User: The target is a phosphoesterase from Bacteroidota, and the binder is a nanobody.
Target sequence: MSTKIALISDSHSYIDHKTLQYLESVDEIWHAGDIGALQVMEQLPVEKRVRAVFGNIDDEACRARYPEWDAFEVEGIKVLMTHIGGKPPRYAKGVWSRIKAEMPQVFICGHSHICKVEFDQKLNCLYMNPGAIGQQGFHQMRTMLLFELSDGKIKNLQVVELGRRGR
Starting nanobody sequence: EVQLVESGGGLVQPGGSLRLSCAASGSIDGILAHAWYRQAPGKGRELVAGIEVTGSIDYADSVKGRFTISRDNAKNTLYLQMNSLRPEDTAVYYCAFLVLDIRLGRLIVYWGQGTLVTVSS

The predicted pose of the binder on its target:
Amino acid sequence: MSTKIALISDSHSYIDHKTLQYLESVDEIWHAGDIGALQVMEQLPVEKRVRAVFGNIDDEACRARYPEWDAFEVEGIKVLMTHIGGKPPRYAKGVWSRIKAEMPQVFICGHSHICKVEFDQKLNCLYMNPGAIGQQGFHQMRTMLLFELSDGKIKNLQVVELGRRGR
Amino acid sequence: EVQLVESGGGLVQPGGSLRLSCAASGSIDGILAHAWYRQAPGKGRELVAGIEVTGSIDYADSVKGRFTISRDNAKNTLYLQMNSLRPEDTAVYYCAFLVLDIRLGRLIVYWGQGTLVTVSS
Repeated sequence: MSTKIALISDSHSYIDHKTLQYLESVDEIWHAGDIGALQVMEQLPVEKRVRAVFGNIDDEACRARYPEWDAFEVEGIKVLMTHIGGKPPRYAKGVWSRIKAEMPQVFICGHSHICKVEFDQKLNCLYMNPGAIGQQGFHQMRTMLLFELSDGKIKNLQVVELGRRGR
Repeated sequence: EVQLVESGGGLVQPGGSLRLSCAASGSIDGILAHAWYRQAPGKGRELVAGIEVTGSIDYADSVKGRFTISRDNAKNTLYLQMNSLRPEDTAVYYCAFLVLDIRLGRLIVYWGQGTLVTVSS
């Protein structure tokens, strides 16, 4: 079986038509936090499975709807998602310990607005940060990740460039 | 089984240029990086240039400003443009695809057969 995933983050109340077109083509949408206005989530295709965590700019309404950490399994792959993760080898406070305890095969975060995919050999864990889809921050290019999970493998992993910030 | 095949090597004078190509014979899932390595006689294999799945590019200090790595995803081909060649660039050049097997938690490197570049007058 195969599950197509779009991984987005740091919308900061902004989601454009181009992004939404990519989301129509996948089975699940994962949002790694800093959603902003909840209307962003209301614009997502209604028939898709949505997994999200809240980020540091999200208000109490968002925090009541989404968890800080989400641990789940898709296609036999264990995934752990949170917003503030840091990056290998210097993870944010508490992240290293949580990964060691949960032993996910994929760890996902956002916050930095920097798209990064790296395998951490010490944790035996694929680190993913999709960058930001929104207009706020210091990133030059808005990005997201598309990939498939099938039979315990990651397939067709690509970075989608959504346009320069502010354009 | 996927094979990587390099081409474009040869003999060139100092200051000259060559363009290396590396074609994959099929699709590979889980690629995290594409790279060019080289091995000079009597030395170990060293990284020349790499391009990560995110598009991030890195060069060895010895080739910065002279070499350019690029890829064509539609043709499944990796390139290395080598300008201002020097005798110390003489080596067998290998393309490499770094592939993650997420189930096993392993990085696997697929290597090409190598193409010889000789820079001499």
All the structures and binding effects discussed here are computed predictions; none is a measurement. Residues are numbered sequentially along each chain. The first mutant carries T54S, in CDR2. What does T54 do in the starting design, and what happens when it becomes serine?

Reply: T54 packs against the target's C115, K116, V117 and V159. With serine there, predicted binding is weaker, so the starting design remains the working design. The model gives no reliable placement for S54, so its new contacts can't be read. A likely reason is size: serine lacks threonine's methyl group and has less to offer the two valines.

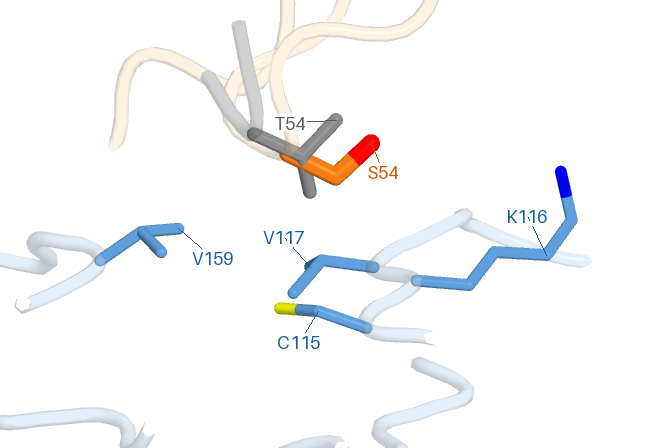
Close-up of T54S, with the old side chain in gray, the new one in orange and the target's C115, K116, V117 and V159 in blue. Dashes in these pictures mark polar contacts in a single prediction; the text counts only contacts that most of the models share.

User: Next is R103K, in CDR3. It swaps one positively charged side chain for another. What is R103 doing beforehand?

Reply: R103 forms a salt bridge with the target's D151, and its side chain also hydrogen-bonds to that residue's backbone. The exchange is predicted to be tolerated: affinity hardly moves, and the working design stays as it is. K103 no longer shows the D151 contacts. Instead its backbone hydrogen-bonds to the target's Q105 and G152, and it packs against G152. These new backbone bonds may make up for what is lost at D151.

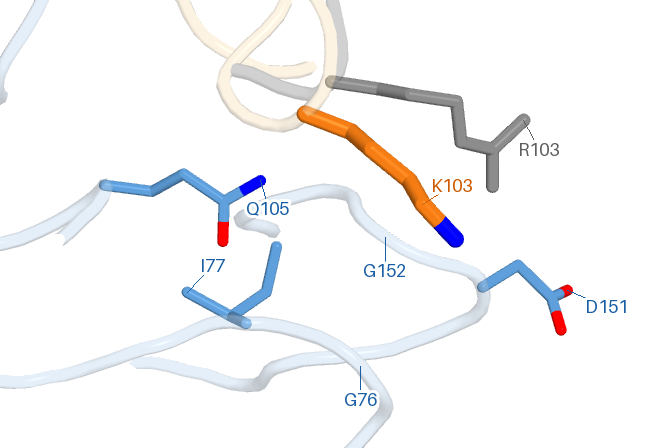
Close-up of R103K, with the target's G76, I77, Q105, D151 and G152 drawn.

User: What about R106N, also in CDR3, where a long charged side chain becomes a short neutral one?

Reply: R106 has only a slight contact with the target's F119. Even so, the mutation is predicted to destabilize the complex, and it isn't kept. N106 has no trustworthy position in the model. So light a contact doesn't explain the loss, and the cause stays open.

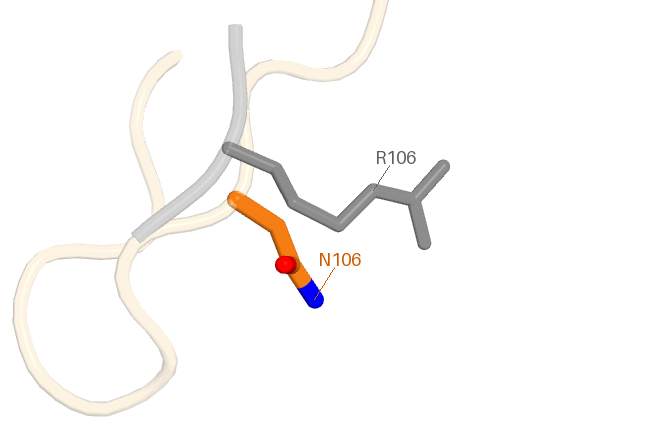
Close-up of R106N, where no target residue is close enough to be drawn.

User: One position earlier in CDR3 is G105. The mutant is G105R, which puts a long, positively charged side chain where there was none. What does the glycine touch?

Reply: Very little: G105 makes light contact with the target's F119 and N124. Arginine is expected to enhance affinity, so G105R is carried forward and the working design now has R105. The new side chain hydrogen-bonds to the backbone of the target's M103 and P104, and it packs against Q105 and N124. Nearby, the binder's R103 gains a backbone hydrogen bond to the target's Q105. The gain probably comes from a long, polar side chain reaching partners that glycine cannot.

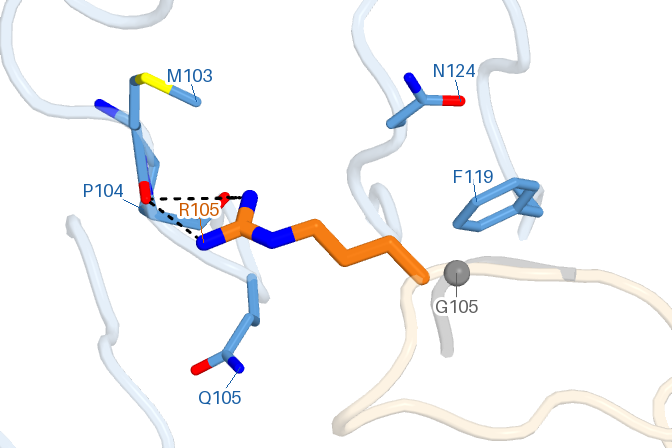
Close-up of G105R, with the target's M103, P104, Q105, F119 and N124 drawn.

User: The next mutant has three mutations: L32Y in CDR1, and L100M and R105S in CDR3. What do the original residues hold on to?

Reply: L32 packs against the target's L126, and L100 against F119 and L126. R105 has the backbone hydrogen bonds and packing just described. Together, the three changes are predicted to be badly damaging, and the working design is unchanged. None of the new residues is placed with confidence. Serine is too short to replace arginine's reach, which may contribute, but the three effects can't be separated.

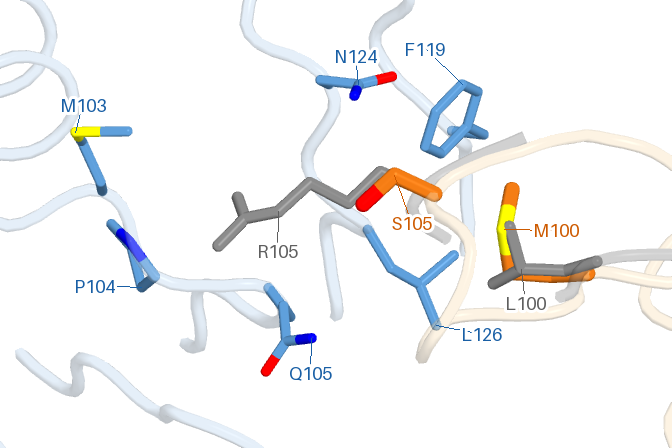
Close-up of R105S and L100M, with the target's M103, P104, Q105, F119, N124 and L126 drawn.

User: L32K changes that CDR1 position alone, replacing a greasy side chain with a charged one. How does it compare?

Reply: In the working design, L32 rests on the target's L126. With lysine, predicted affinity falls steeply, and the mutation is dropped. K32 makes no lasting contact with the target. Around it, D29 loses its salt bridge with the target's K155, and G30 loses a backbone hydrogen bond with I154. The binder's I31 now packs on L157, and I102 on Q105 and L126, but this doesn't rescue the mutant. The plausible reason is that a charged lysine is a poor partner for a hydrophobic leucine.

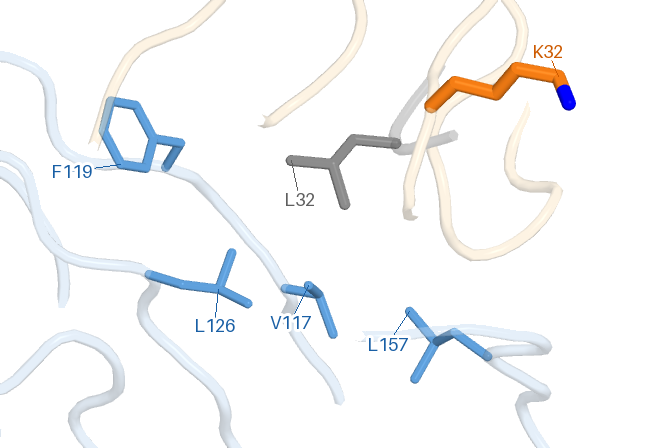
Close-up of L32K, with the target's V117, F119, L126 and L157 drawn.

User: D101S, in CDR3, removes a negative charge. What does D101 contribute?

Reply: It has only slight contact with the target's G152 and K153. Predicted binding is about as strong with serine, so the working design keeps D101. S101 lightly touches G152. The binder's I102 gains packing on Q105, while R103 loses its backbone hydrogen bond to that same residue. Since the aspartate has no firm contact, there is probably little to lose.

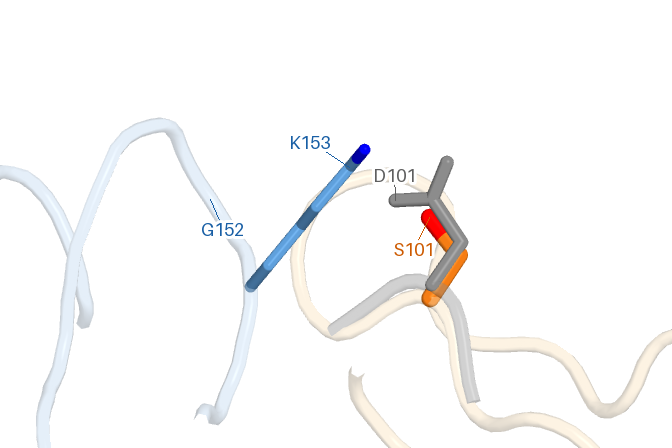
Close-up of D101S, with the target's G152 and K153 drawn.

User: At the far end of this loop, L107N exchanges a hydrophobic side chain for a polar one of similar size. What is L107 next to?

Reply: It packs against the target's F119. Asparagine is predicted to destabilize the complex severely, and L107 stays. N107 still packs on F119, so the list of contacts alone doesn't show the damage. The likely difference is in quality: a polar amide suits an aromatic ring less well than leucine does.

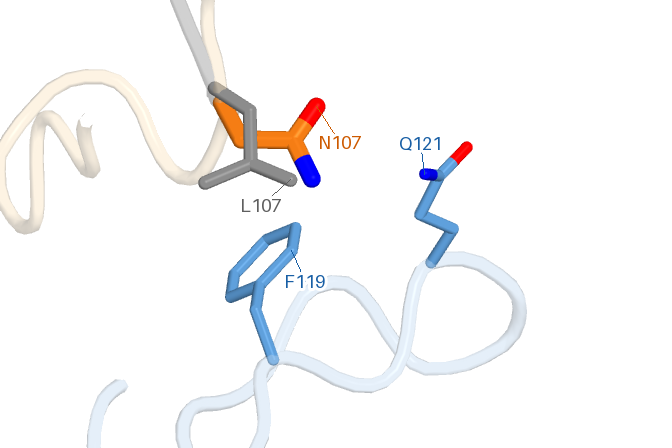
Close-up of L107N, with the target's F119 and Q121 drawn.

User: I102T makes a CDR3 side chain smaller and more polar. What surrounds I102?

Reply: It packs against the target's I77, V106, G152 and K153. The threonine mutant is expected to reduce affinity, so I102 is retained. T102 packs on I77 and Q105 only. Its neighbors suffer too: R103 loses its backbone hydrogen bonds to Q105 and G152, and R105 no longer packs on N124. Threonine probably fills this largely hydrophobic spot less well.

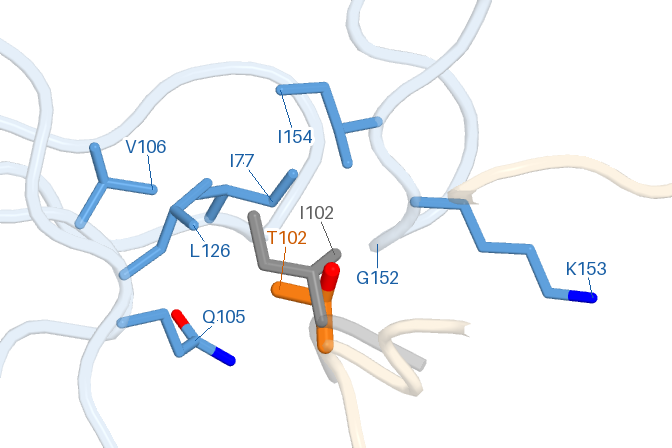
Close-up of I102T, with the target's I77, Q105, V106, L126, G152, K153 and I154 drawn.

User: Another mutant combines D29A in CDR1 with D101P and R103K in CDR3. What is at stake?

Reply: D29 packs on the target's K153 and K155 and forms a salt bridge with K155. D101 lightly touches G152 and K153. R103 makes backbone hydrogen bonds to Q105 and G152 and packs on G152. The combination is predicted to be highly damaging, and none of it is kept. No reliable placement exists for the new residues. R103K alone is tolerated in the starting design, so suspicion falls more on the other two. Alanine does remove the charge that faces K155, but this mutant can't show which change is to blame.

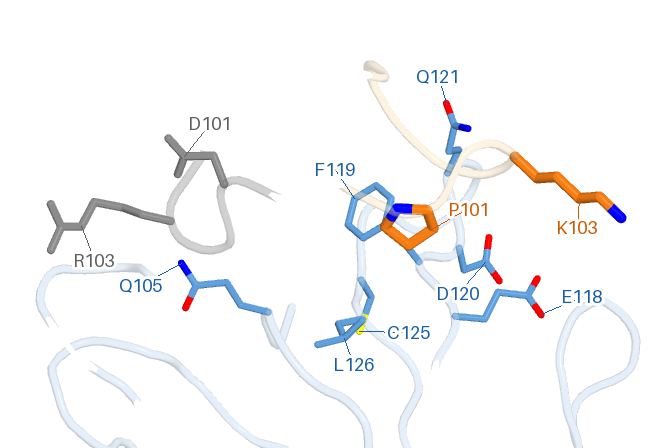
Close-up of R103K and D101P, with the mutant laid onto the earlier design's pose and the target's Q105, E118, F119, D120, Q121, C125 and L126 drawn.

User: D101E keeps the charge at position 101 but lengthens the side chain. What does it do to the working design?

Reply: D101 still only grazes the target's G152 and K153. Glutamate is predicted to be advantageous, so the working design now carries E101 as well as R105. Oddly, E101 shows no steady contact with the target in this model, so the contacts don't account for the gain. One possibility is that the longer acidic side chain can come nearer the positive charge of K153.

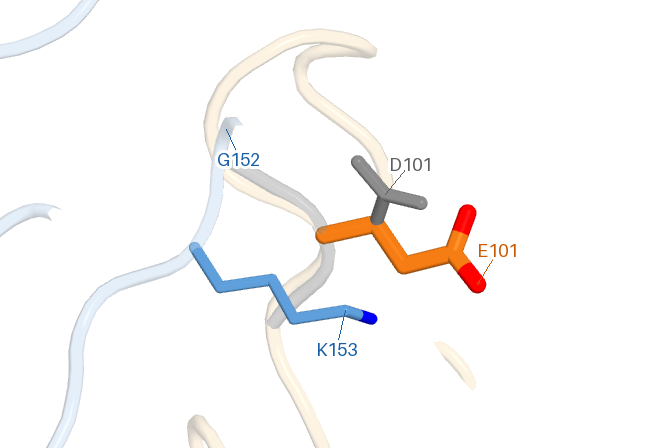
Close-up of D101E, with the target's G152 and K153 drawn.

User: A33Y puts a large aromatic residue into CDR1. Does A33 touch the target?

Reply: No, it has no steady contact. Predicted affinity is essentially unchanged, and A33 remains. Y33 makes no steady contact either, which fits a position that has little direct part in binding.

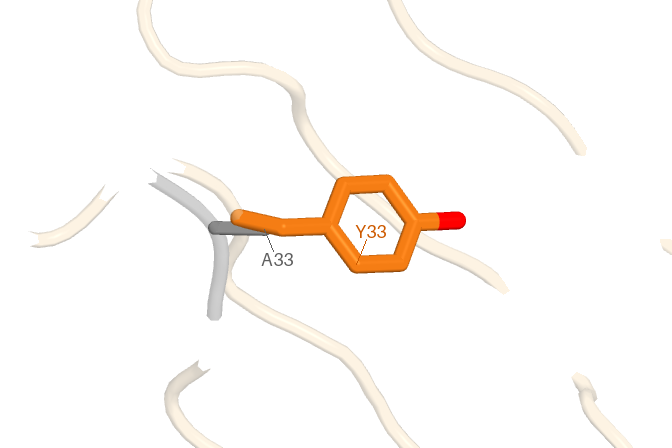
Close-up of A33Y, where no target residue is close enough to be drawn.

User: The next mutant changes three CDR3 residues: I102L, I108F and V109D. Which of them face the target?

Reply: Only I102, which packs on the target's I77, V106 and K153. The trio leaves predicted binding about where it is, and the working design doesn't change. L102 packs on I77, Q105, V106 and L126 and gains a backbone hydrogen bond with G152. R105 adds a side-chain bond to the backbone of N124, and L107 packs on Q121. F108 and D109 touch nothing steadily. Why these extra contacts bring no net gain is unclear; the other two changes may offset them.

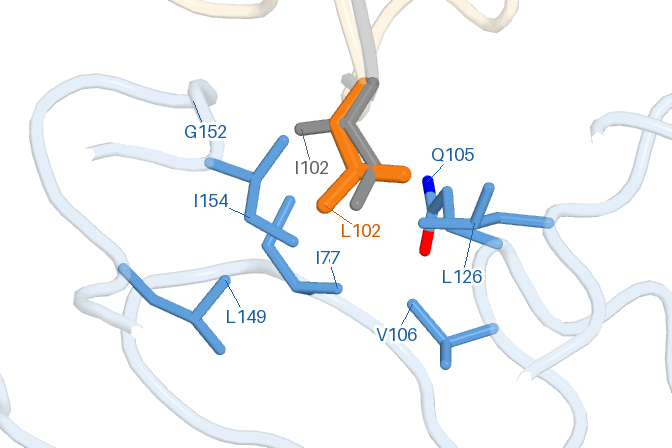
Close-up of I102L, with the target's I77, Q105, V106, L126, L149, G152 and I154 drawn.

User: What about L32I together with L100G and R105Y?

Reply: L32 packs on the target's L126, and L100 on F119 and L126. R105 hydrogen-bonds to the backbone of M103 and P104 and packs on M103, Q105 and N124, though it also sits near the like charge of K78. As a set, the mutations give weaker predicted binding and are set aside. I32 packs well, on V117, F119 and L126. G100, however, has no steady contact, and Y105 keeps only the bond to M103 and packing on Q105. Losing the leucine side chain at 100 and some of the arginine's bonds may outweigh the gain at 32, but the shares are unknown.

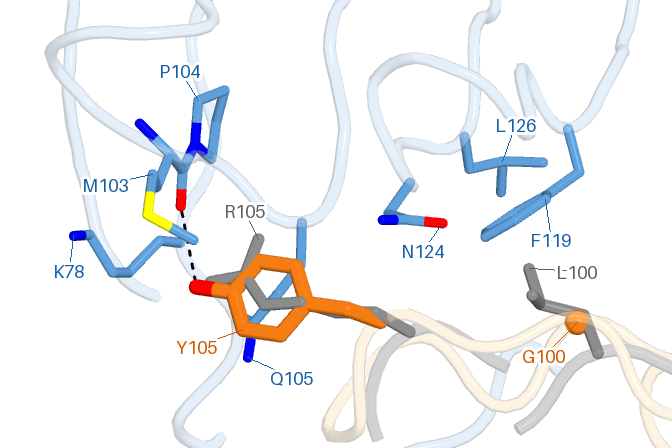
Close-up of R105Y and L100G, with the target's K78, M103, P104, Q105, F119, N124 and L126 drawn.

User: And L32F, L100E and R106Y in one mutant?

Reply: The two leucines have the same hydrophobic partners as before, and R106 just brushes F119. This mutant is expected to reduce affinity greatly, so the working design stands. The model places none of the three new residues reliably. Glutamate brings a charge to the spot where L100 meets F119 and L126, a probable handicap, though the mutant doesn't isolate it.

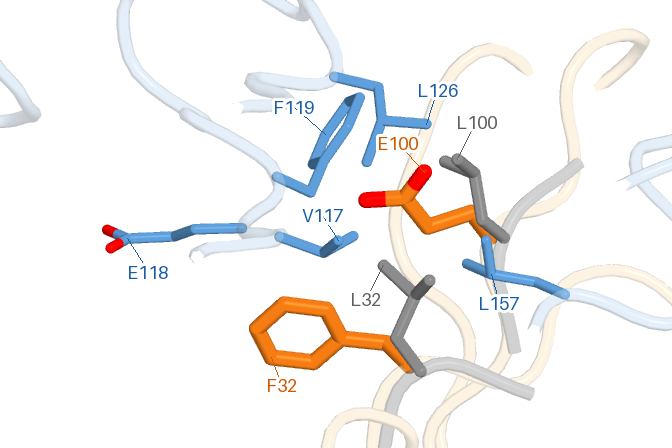
Close-up of L32F and L100E, with the mutant laid onto the earlier design's pose and the target's V117, E118, F119, L126 and L157 drawn.

User: I102L appears again, now with I57T in CDR2 and L98V in CDR3. What do those two residues touch?

Reply: Neither I57 nor L98 has a steady contact with the target, while I102 packs on I77, V106 and K153. This time the set is predicted to stabilize the complex, and all three mutations join the working design. L102 packs on I77, Q105, V106, L126 and K153 and has a backbone hydrogen bond with G152. The side chains of R103 and R105 gain bonds to the backbone of E75 and N124, respectively, and L107 packs on Q121. T57 and V98 still touch nothing. Leucine's broader packing may help, but I102L brings no net gain in its earlier combination, so it can't take the credit alone.

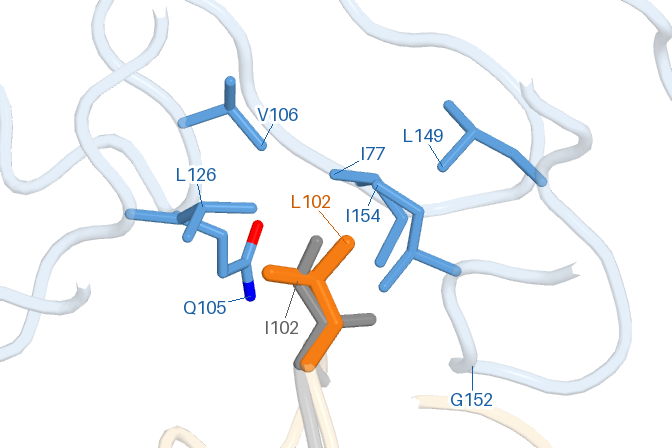
Close-up of I102L, with the target's I77, Q105, V106, L126, L149, G152 and I154 drawn.

User: T54Y returns to CDR2, this time with a much larger side chain. How does it do?

Reply: T54 packs on the target's V117 and V159 in the working design. Tyrosine is predicted to be damaging, and T54 stays. Y54 keeps both valine contacts, and R105 gains packing on M103, but the binder's V53 loses its packing on V117. The bulky ring may crowd its neighbor.

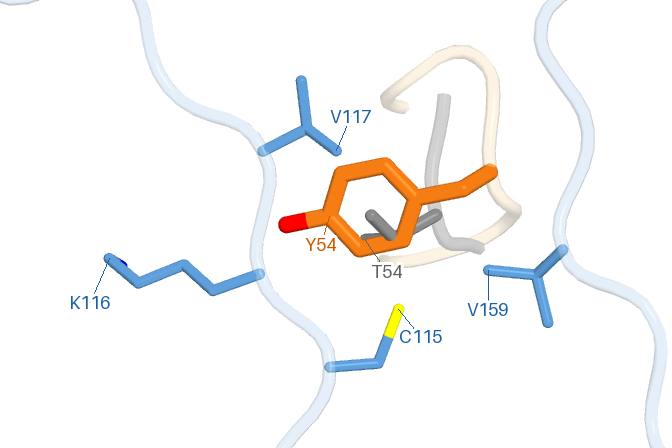
Close-up of T54Y, with the target's C115, K116, V117 and V159 drawn.

User: Which design is the best overall, then?

Reply: It is the working design as it now stands, with I57T, L98V, D101E, I102L and G105R. Its predicted affinity is far higher than the starting design's. In its final model, E101 does form a salt bridge with the target's K153.
Final nanobody sequence: EVQLVESGGGLVQPGGSLRLSCAASGSIDGILAHAWYRQAPGKGRELVAGIEVTGSTDYADSVKGRFTISRDNAKNTLYLQMNSLRPEDTAVYYCAFVVLELRLRRLIVYWGQGTLVTVSS

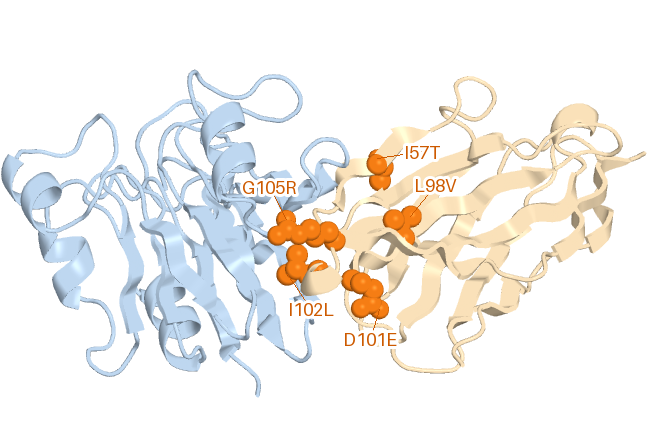
The whole final complex, with the target in pale blue, the binder in pale orange and the side chains that differ from the start as orange spheres.

User: What does this target want from a binder?

Reply: The predictions favor a hydrophobic core with polar and charged contacts around it. At the core, L32 and L100 meet the target's F119 and L126, and L107 meets F119. Lysine at 32 and asparagine at 107 are each sharply unfavorable on their own, so polar or charged side chains are best avoided there. Leucine is also the safest choice at 100, although methionine, glycine and glutamate are tried only alongside other changes. Aromatic residues at 32 are likewise unresolved.

Position 102 favors a large aliphatic side chain against I77 and V106. Threonine is worse, while leucine's advantage over isoleucine is unsettled. At 54, threonine seems the right size for V117 and V159: serine and tyrosine both lose.

Around this core, charge and reach matter. Arginine at 105 is clearly preferred to glycine, with its side chain bonding to the backbone of M103 and P104. Serine and tyrosine there appear only in losing combinations. Glutamate at 101 is favored, near K153, while aspartate and serine are about equal. A positive charge suits 103, where lysine does about as well as arginine in the starting design. D29 is worth keeping for its salt bridge with K155, though its removal is never tested alone. R106 is also better kept than changed to asparagine, for reasons the contacts don't show.

Position 33 touches nothing steadily and tolerates tyrosine, so changes there are expected to matter less than those at the core.